Mutating an antibody Fv against a pacifastin domain protein

How do you grip a small, cysteine-rich protein at a site made of short strands and loops? This one, on a pacifastin domain-containing protein from Lobosporangium transversale, mixes small hydrophobic side chains with polar and acidic ones. A binder has to cover the greasy parts while compensating any polar group it takes away from water.

Target: MKPCVVLCTMLVASLAAAYPDYSYKRCIKAYGTSSFACDDLCNTCACAPDGLVSTDQACPPYDFKKCKKVKGIGAWPCNAGNNMCRCAPRGVKILVL

Starting Fv: VH: EVQLVQSGAEVKKPGESLRISCKGSGYYFALAPISWVRQMPGKGLEWMGRILPYNSKTNYSPSFQGHVTLSADKSISTAYLQWSSLKASDTAIYYCARRIKVNKILQDSWGQGTLVTVSS VL: DIQMTQSPSSLSASVGDRVTITCRASQSVYNRLNWYQQKPGKAPKLLIYAATKLQSGVPSRFSGRLSGTDFTLTISSLQPEDFATYYCQQDYSDVDTFGQGTKVEIK

Predicted starting complex, target first:
Amino acid sequence: MKPCVVLCTMLVASLAAAYPDYSYKRCIKAYGTSSFACDDLCNTCACAPDGLVSTDQACPPYDFKKCKKVKGIGAWPCNAGNNMCRCAPRGVKILVL
Amino acid sequence: EVQLVQSGAEVKKPGESLRISCKGSGYYFALAPISWVRQMPGKGLEWMGRILPYNSKTNYSPSFQGHVTLSADKSISTAYLQWSSLKASDTAIYYCARRIKVNKILQDSWGQGTLVTVSS
Amino acid sequence: DIQMTQSPSSLSASVGDRVTITCRASQSVYNRLNWYQQKPGKAPKLLIYAATKLQSGVPSRFSGRLSGTDFTLTISSLQPEDFATYYCQQDYSDVDTFGQGTKVEIK
Repeated sequence: MKPCVVLCTMLVASLAAAYPDYSYKRCIKAYGTSSFACDDLCNTCACAPDGLVSTDQACPPYDFKKCKKVKGIGAWPCNAGNNMCRCAPRGVKILVL
Repeated sequence: EVQLVQSGAEVKKPGESLRISCKGSGYYFALAPISWVRQMPGKGLEWMGRILPYNSKTNYSPSFQGHVTLSADKSISTAYLQWSSLKASDTAIYYCARRIKVNKILQDSWGQGTLVTVSS
Repeated sequence: DIQMTQSPSSLSASVGDRVTITCRASQSVYNRLNWYQQKPGKAPKLLIYAATKLQSGVPSRFSGRLSGTDFTLTISSLQPEDFATYYCQQDYSDVDTFGQGTKVEIK
């Protein structure tokens, strides 16, 4: 493996760790001002100035087909806009930014 | 940090109607389900039902279905518990409670309670 | 309806005692079980949610455990402010239910 690839991987991980836990501006940029499906695929979420607001319903176990139906087959914003995610057969996978 | 403020104590006669209120504060009142809980004098807690103010979706305990009506006015951040015809057995303290997650941290808030006395 | 059976109905204990309260669900509620404390004339206060998670601001002497449909609340060293009535509550189904309560008295 080339040294550049290892160094680039470490820099990407470092940049991802620089984001704060919650940013209202980042949340709105990712989702807008309306409600949206939460990362758990069954609750409703919305961005608020003081944090990500959600309902607290019991969710069924992870279902890959439901994940794709709710979020699509590509990448989608997750963790209040801090990450990008995708549906995978065994669960939601977090993509490093 | 969200404060729930309930309407004041009520003294009523059987057969009268009544609507009591639970006023929330906070930016996203419409997304937070509001539950109503009865506590008869000297008794335990009884869950009556829940309303989501955003779309007025309700879930009622079978014990209260048809006896009470839950409603909400999201424009003024207020939920309501209503009887069309009170019974003496409705004498109790009534709490509203709200559960919401903010940044994955659970917030569980209760109103101060509204005493309803139904007597001849 | 999912019935929540609490035991004991009441107990007497001294300051410093270890106290355990049990709640049994009539069917699986997974970890959707909450513990509340209520003092006379006050609204209930959430202690434990998701069966085992301590709510913010609640002392670490309170803990929750689950095994199947059996849930326990434990107070490791009872304090004077812990004399109250305790309720379990399931929020798994569309219809929530409370246990009948356990009164913890000073003895």

All structures here were computed, and each outcome is a prediction about binding that nobody has measured. H: and L: mark the binder's heavy and light chains, numbered sequentially rather than by an antibody scheme, and unprefixed residues belong to the target. Each mutant was made from, and compared with, the best design up to that point, which I call the parent.

1. Probably, H:I100K with L:R32G left the Fv binding less tightly. In the parent, H:I100 of CDR-H3 rested against V53, while L:R32 of CDR-L1 formed a salt bridge with D56, hydrogen-bonded to its backbone and touched A58. The mutant could not be placed on the target reliably. Glycine can do none of that arginine's work, and lysine is a poor partner for valine, so either mutation could have been responsible. Neither was kept.

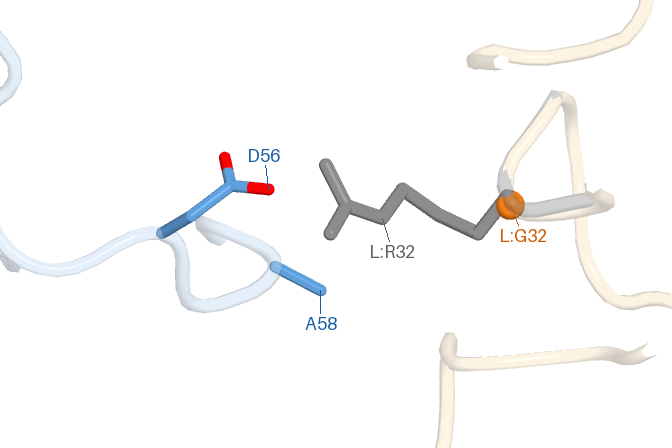
L:R32G laid onto the parent's pose near D56 and A58, with the old side chain in gray, the new one in orange and target residues in blue. The close-ups each come from a single predicted structure, whose polar contacts are dashed; the discussion ignores those that don't recur across predictions.

2. In this binder, H:R99S with H:I100V did not appreciably alter predicted binding. The serine in CDR-H3 gave up the arginine's contact with D56, and the shorter valine only grazed V53 and S54. Elsewhere, H:Y54 gained a hydrogen bond to S35 and H:Y28 let go of A46 and C47. The changes may have offset each other, or the lost contacts were worth little. The parent stayed.

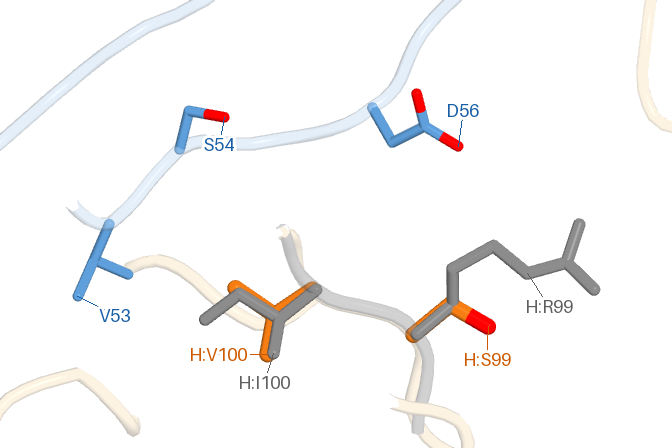
H:I100V and H:R99S, shown with V53, S54 and D56.

3. The predicted effect of H:D108N on affinity was beneficial. Neither side chain at this CDR-H3 position made lasting contact with the target, so the effect was presumably indirect. H:P33 came to rest on T55 and H:N103 hydrogen-bonded to the D50 backbone, while H:Y28 lost A46 and C47. Removing a negative charge may suit a site carrying D50 and D56, or the loop may have settled differently. This became the parent.

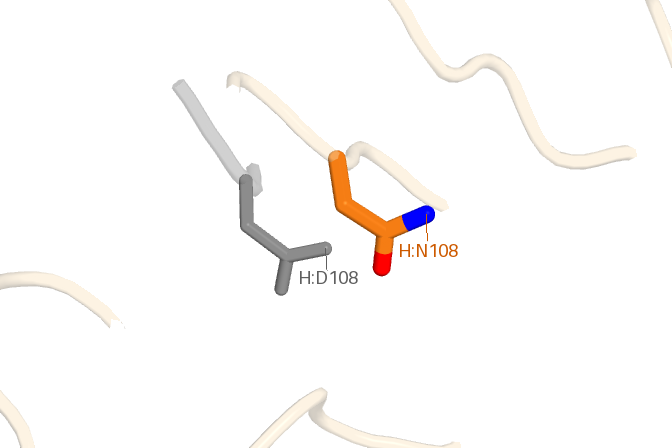
H:D108N, with no target residue near enough to draw.

4. Set against the parent, the mutant with H:Y27D, H:Y28F and L:Y92L was predicted to bind more weakly. In CDR-H1, phenylalanine preserved the contacts of H:Y28 with A48 and V53, but aspartate lost the contact of H:Y27 with A48. In CDR-L3, leucine hardly reached A58, which L:Y92 had covered. I suspect the lost alanine contacts or the added acid, though the mutations were not separated. All were dropped.

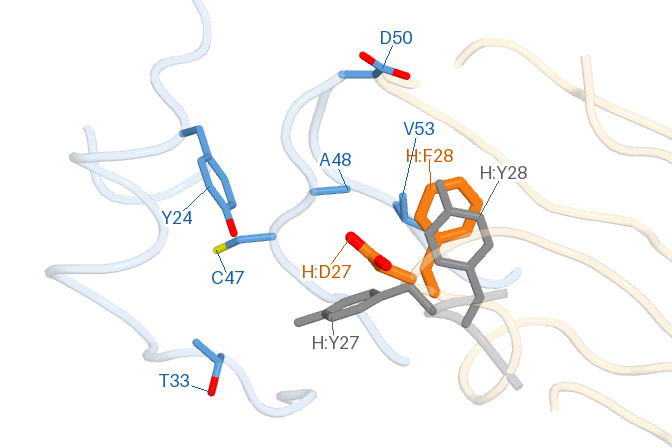
H:Y28F and H:Y27D among Y24, T33, C47, A48, D50 and V53.

5. H:Y28I probably left the Fv binding just as tightly. The tyrosine had spanned A48 and V53, whereas isoleucine held only V53. H:N103 picked up Y19 and lost its hydrogen bond to the D50 backbone. A hydrophobic group against V53 seemed sufficient here, with or without a ring. The tyrosine was retained.

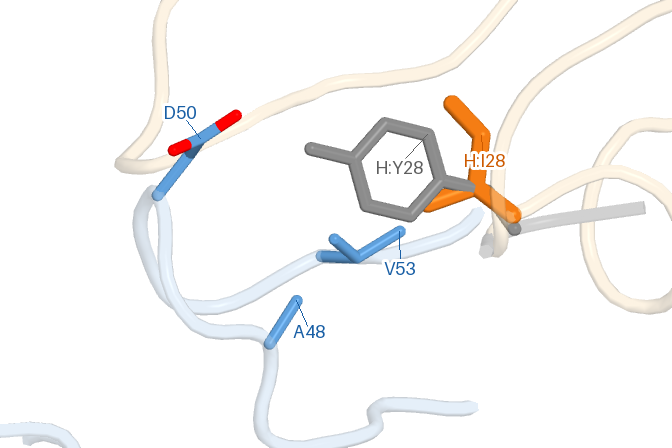
H:Y28I beside A48, D50 and V53.

6. Together, H:I100T, H:K101W and H:V102M sharply reduced predicted binding. The original stretch of CDR-H3 had lain along a target strand, with H:I100 on V53 and H:V102 on D50 and G51. Between them, H:K101 paired backbone to backbone with S54 and formed a salt bridge with D56. No dependable bound structure emerged for the mutant. Tryptophan cannot replace that charge, and the new shapes may have disturbed the pairing, but the blame cannot be assigned to one mutation. The set was discarded.

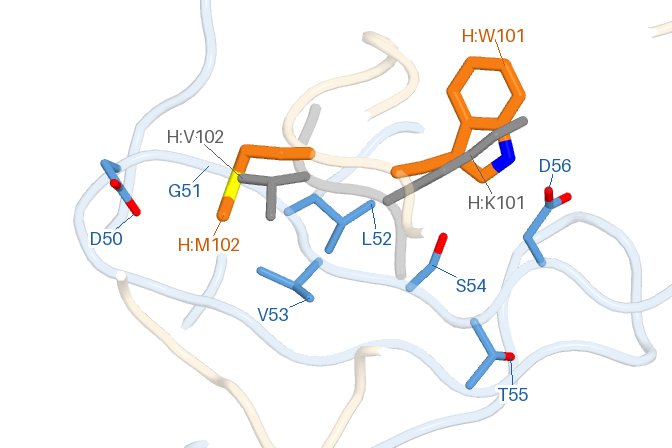
H:K101W and H:V102M along the target segment from D50 to D56.

7. For H:I100V alone, essentially no effect on affinity was expected. As in mutant 2, valine just brushed V53 and S54, where isoleucine had sat firmly against V53. The extra carbon apparently contributed little, and the parent was unchanged.

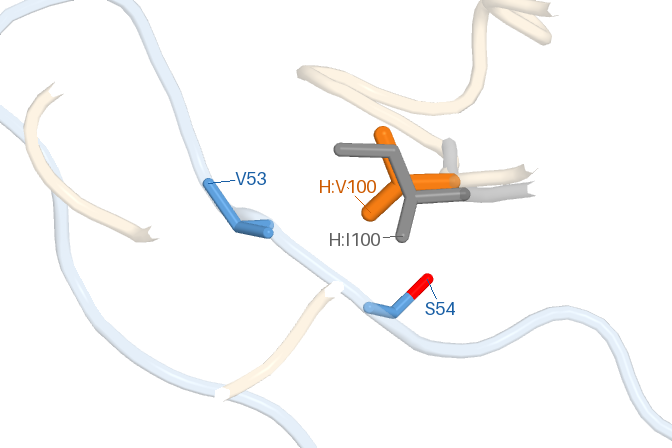
H:I100V next to V53 and S54.

8. The mutant carrying H:I105R and L:Y30R was predicted to bind tighter than the parent. In CDR-L1, the new arginine reached the C59 backbone with a hydrogen bond, where tyrosine had made no lasting contact. In CDR-H3, position 105 stayed clear of the target before and after. The new bond was one possible reason and extra positive charge near an acidic site another. Both mutations were carried forward.

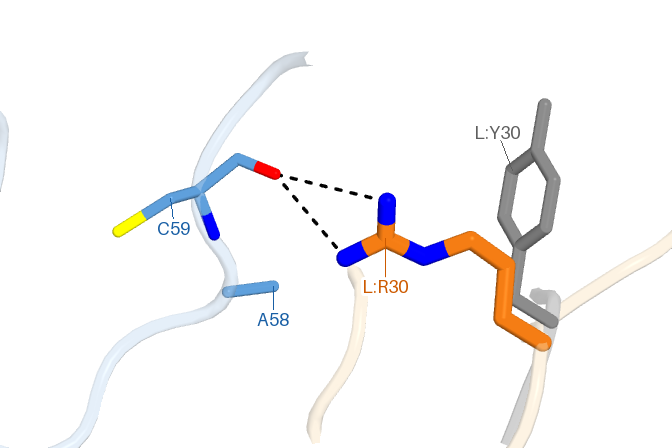
L:Y30R with A58 and C59.

9. Probably, H:Q107R with L:V95P left the Fv binding more tightly. The glutamine in CDR-H3 had not engaged the target, but the longer, charged arginine formed a salt bridge with D50. Neither valine nor proline at the CDR-L3 position made a persistent contact. The salt bridge was the visible gain, although proline could have helped by stiffening its loop. Both went into the parent.

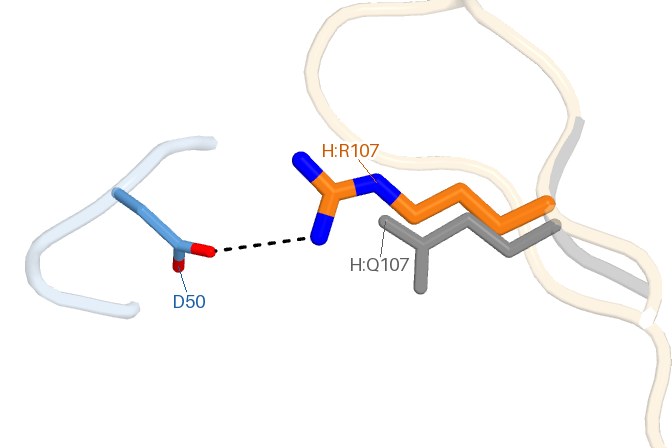
H:Q107R and the target's D50.

10. In this binder, H:N55D made no real difference to predicted binding. This CDR-H2 position stood off the target as either amide or acid, although H:L31 lost contact with T44 and T55. An added negative charge was evidently tolerable here, so net charge alone seemed an incomplete explanation for the earlier gains. The mutation was not kept.

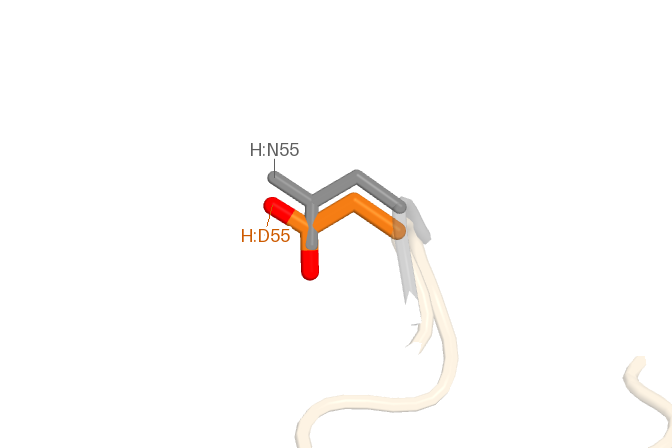
H:N55D, with no target residue within drawing range.

11. The computed effect of H:R99Y, H:R107L and L:R30H on affinity was strongly detrimental. By now H:R99 formed a salt bridge with D56, alongside the bridge from H:R107 to D50 and the bond from L:R30 to the C59 backbone. None of the replacements held onto the target. Hydrophobic contacts also shuffled, with H:L31 trading T55 for A46, H:V102 gaining V53 and H:Y27 losing A48. Stripping so much positive charge from around the aspartates was the likely cost, and the parent stood.

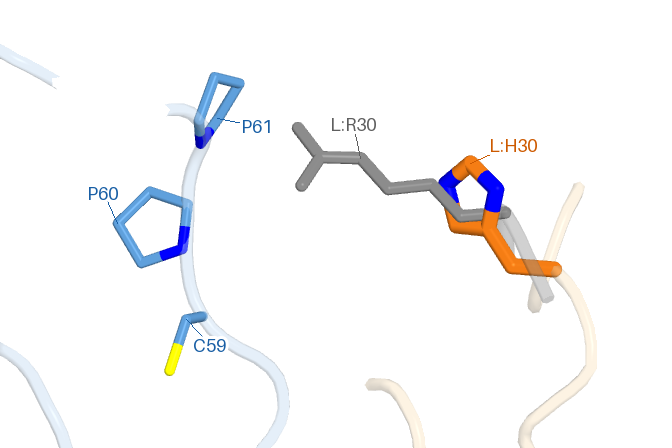
L:R30H near C59, P60 and P61.

12. The mutant with H:L31V and H:Y54F was predicted to bind about the same as the parent. Leucine in CDR-H1 had covered T44, C45, V53, S54 and T55, while valine reached only T44. In CDR-H2, either ring merely skimmed S35. The contacts did not explain why so much lost coverage cost so little. Neither mutation was adopted.

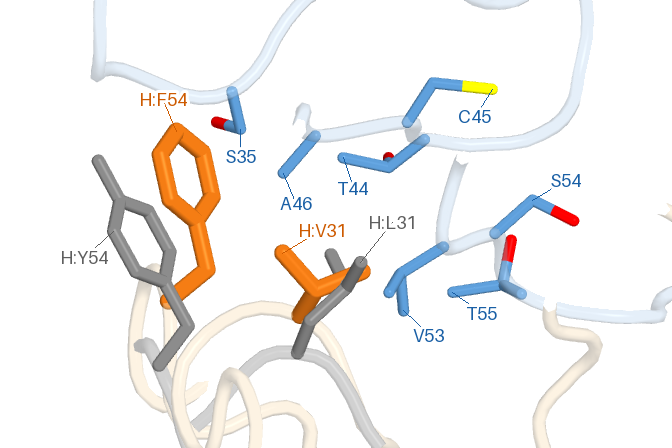
H:L31V and H:Y54F with S35, T44 to A46 and V53 to T55.

13. H:L106Y probably left the Fv binding far less tightly. Tyrosine still lay against D56, as the CDR-H3 leucine had, but L:R32 lost its close packing with that aspartate. My inference is that the larger ring crowded the basic side chains gathered around D56. With only one mutation made, the penalty belonged to this position, and leucine stayed.

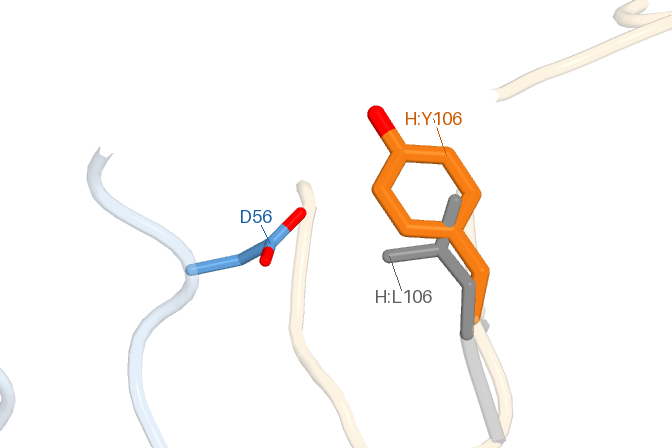
H:L106Y at D56.

14. In combination, H:L31A, H:R99L and L:D91G greatly reduced predicted binding. Alanine gave up the leucine's broad coverage and only grazed A46 and V53, while leucine at H:99 lost the D56 salt bridge. Glycine in CDR-L3 had only marginal contacts, like the aspartate before it. H:Y27 left A48 and P49, and H:Y28 left V53 while gaining a hydrogen bond to the T33 backbone. Losing H:R99 was shared with mutant 11, but serine had been tolerated there in mutant 2, before the bridge appeared, so its importance may depend on context. Nothing was carried forward.

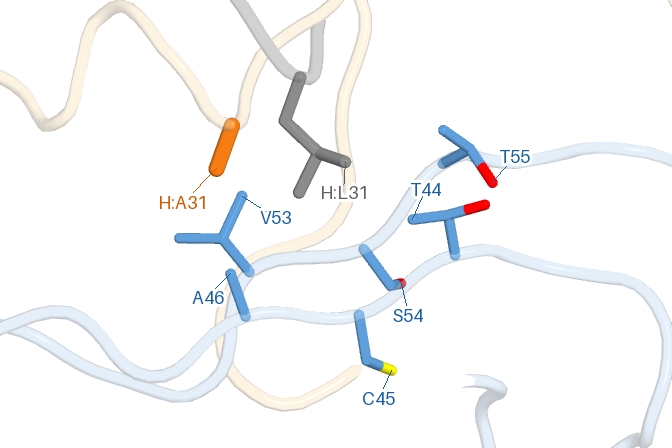
H:L31A facing T44 to A46 and V53 to T55.

15. The expected effect of H:Y27F, H:L31I and H:P33M, all in CDR-H1, was beneficial to affinity. Proline had touched only T55, whereas the long, flexible methionine extended across T55, D56 and Q57. Phenylalanine kept A48 but lost P49 and the hydrogen bond to Y24, and isoleucine kept T44, V53 and S54 but lost C45 and T55. H:Y54 also gained packing and a hydrogen bond with T44, and H:V102 reached V53. Methionine's wider reach was the most plausible source of the gain, though it was never tested alone. This became the parent.

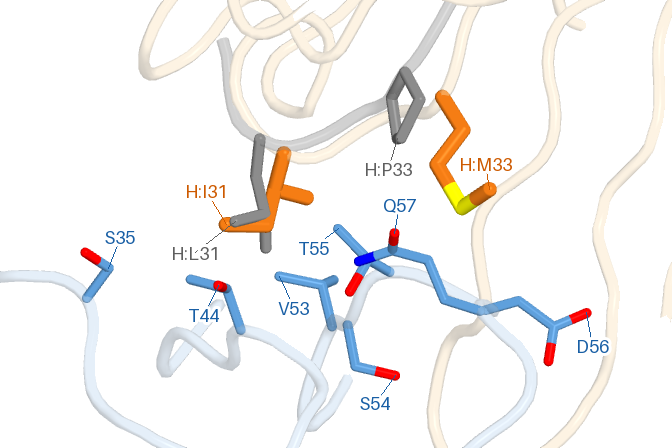
H:L31I and H:P33M with S35, T44 and V53 to Q57.

16. The H:I31L revertant was predicted to bind tighter than its parent. Leucine, branching farther from the backbone, gave up S54 but added C45, A46 and T55 to the contacts with T44 and V53. H:Y28 gained A46, H:L52 met T55, and H:Y54 switched its hydrogen bond from T44 to S35. The gain came despite H:V102 losing V53 and H:R107 losing its bridge to D50. Leucine seemed the better fit across these strands, suggesting that mutant 15 had improved in spite of its isoleucine. The reversion was kept.

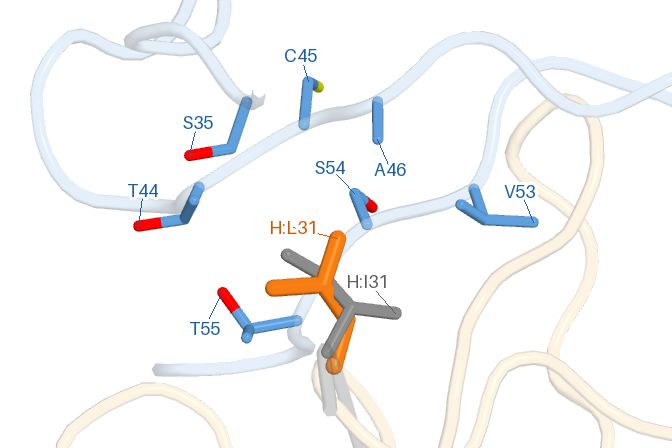
H:I31L with S35, T44 to A46 and V53 to T55.

17. Probably, L:R30Q left the Fv binding just as tightly. Glutamine lost the hydrogen bond to the C59 backbone and made no lasting contact in its place. That bond therefore looked dispensable in this parent, weakening it as an explanation for mutant 8. The arginine remained.

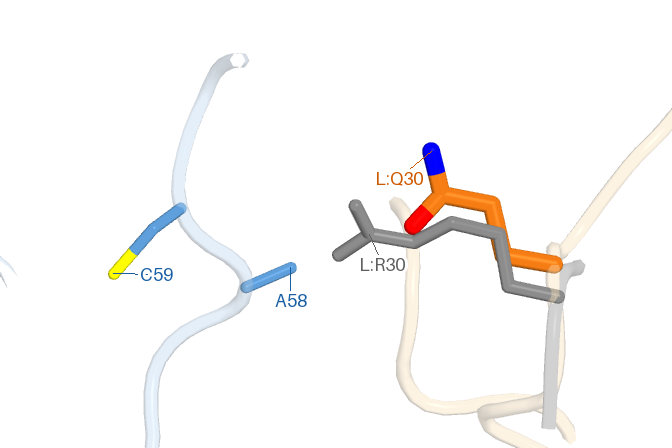
L:R30Q beside A58 and C59.

The best design overall was mutant 16, predicted to bind far better than the start and with a confidently modelled interface. It carried H:Y27F, H:P33M, H:I105R, H:Q107R, H:D108N, L:Y30R and L:V95P.

Final Fv: VH: EVQLVQSGAEVKKPGESLRISCKGSGFYFALAMISWVRQMPGKGLEWMGRILPYNSKTNYSPSFQGHVTLSADKSISTAYLQWSSLKASDTAIYYCARRIKVNKRLRNSWGQGTLVTVSS VL: DIQMTQSPSSLSASVGDRVTITCRASQSVRNRLNWYQQKPGKAPKLLIYAATKLQSGVPSRFSGRLSGTDFTLTISSLQPEDFATYYCQQDYSDPDTFGQGTKVEIK

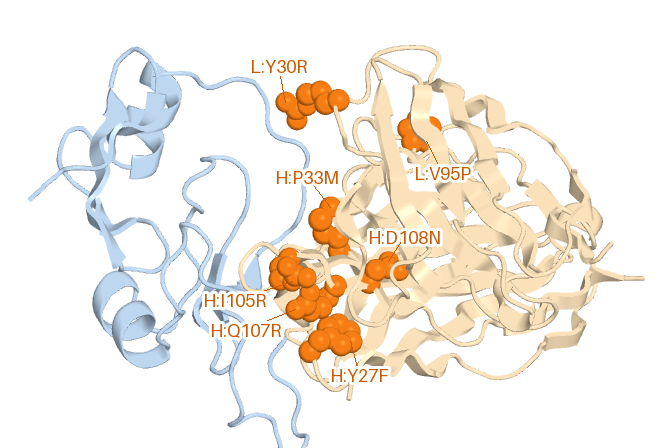
The final complex, with the target in pale blue, the binder in pale orange and side chains that differ from the start as orange spheres.

So what did this target want? The predictions favored basic side chains around D56, supplied by H:R99, H:K101 and L:R32, with a leucine beside them at H:106. They favored keeping CDR-H3 paired with the target backbone, through H:K101 to S54 and H:N103 to L52. Over the neighbouring surface they favored hydrophobic cover: tyrosine or isoleucine at H:28 against V53, leucine in preference to isoleucine at H:31 and, less certainly, methionine at H:33 across T55 to Q57. Asparagine was preferred to aspartate at H:108, even without direct contact, while the links to D50 and C59 looked optional.

The clearest thing to avoid, by these predictions, was tyrosine at H:106. Combinations that removed a salt bridge to D56 also fared badly, as did the one that replaced the rings at H:27 and L:92 with aspartate and leucine.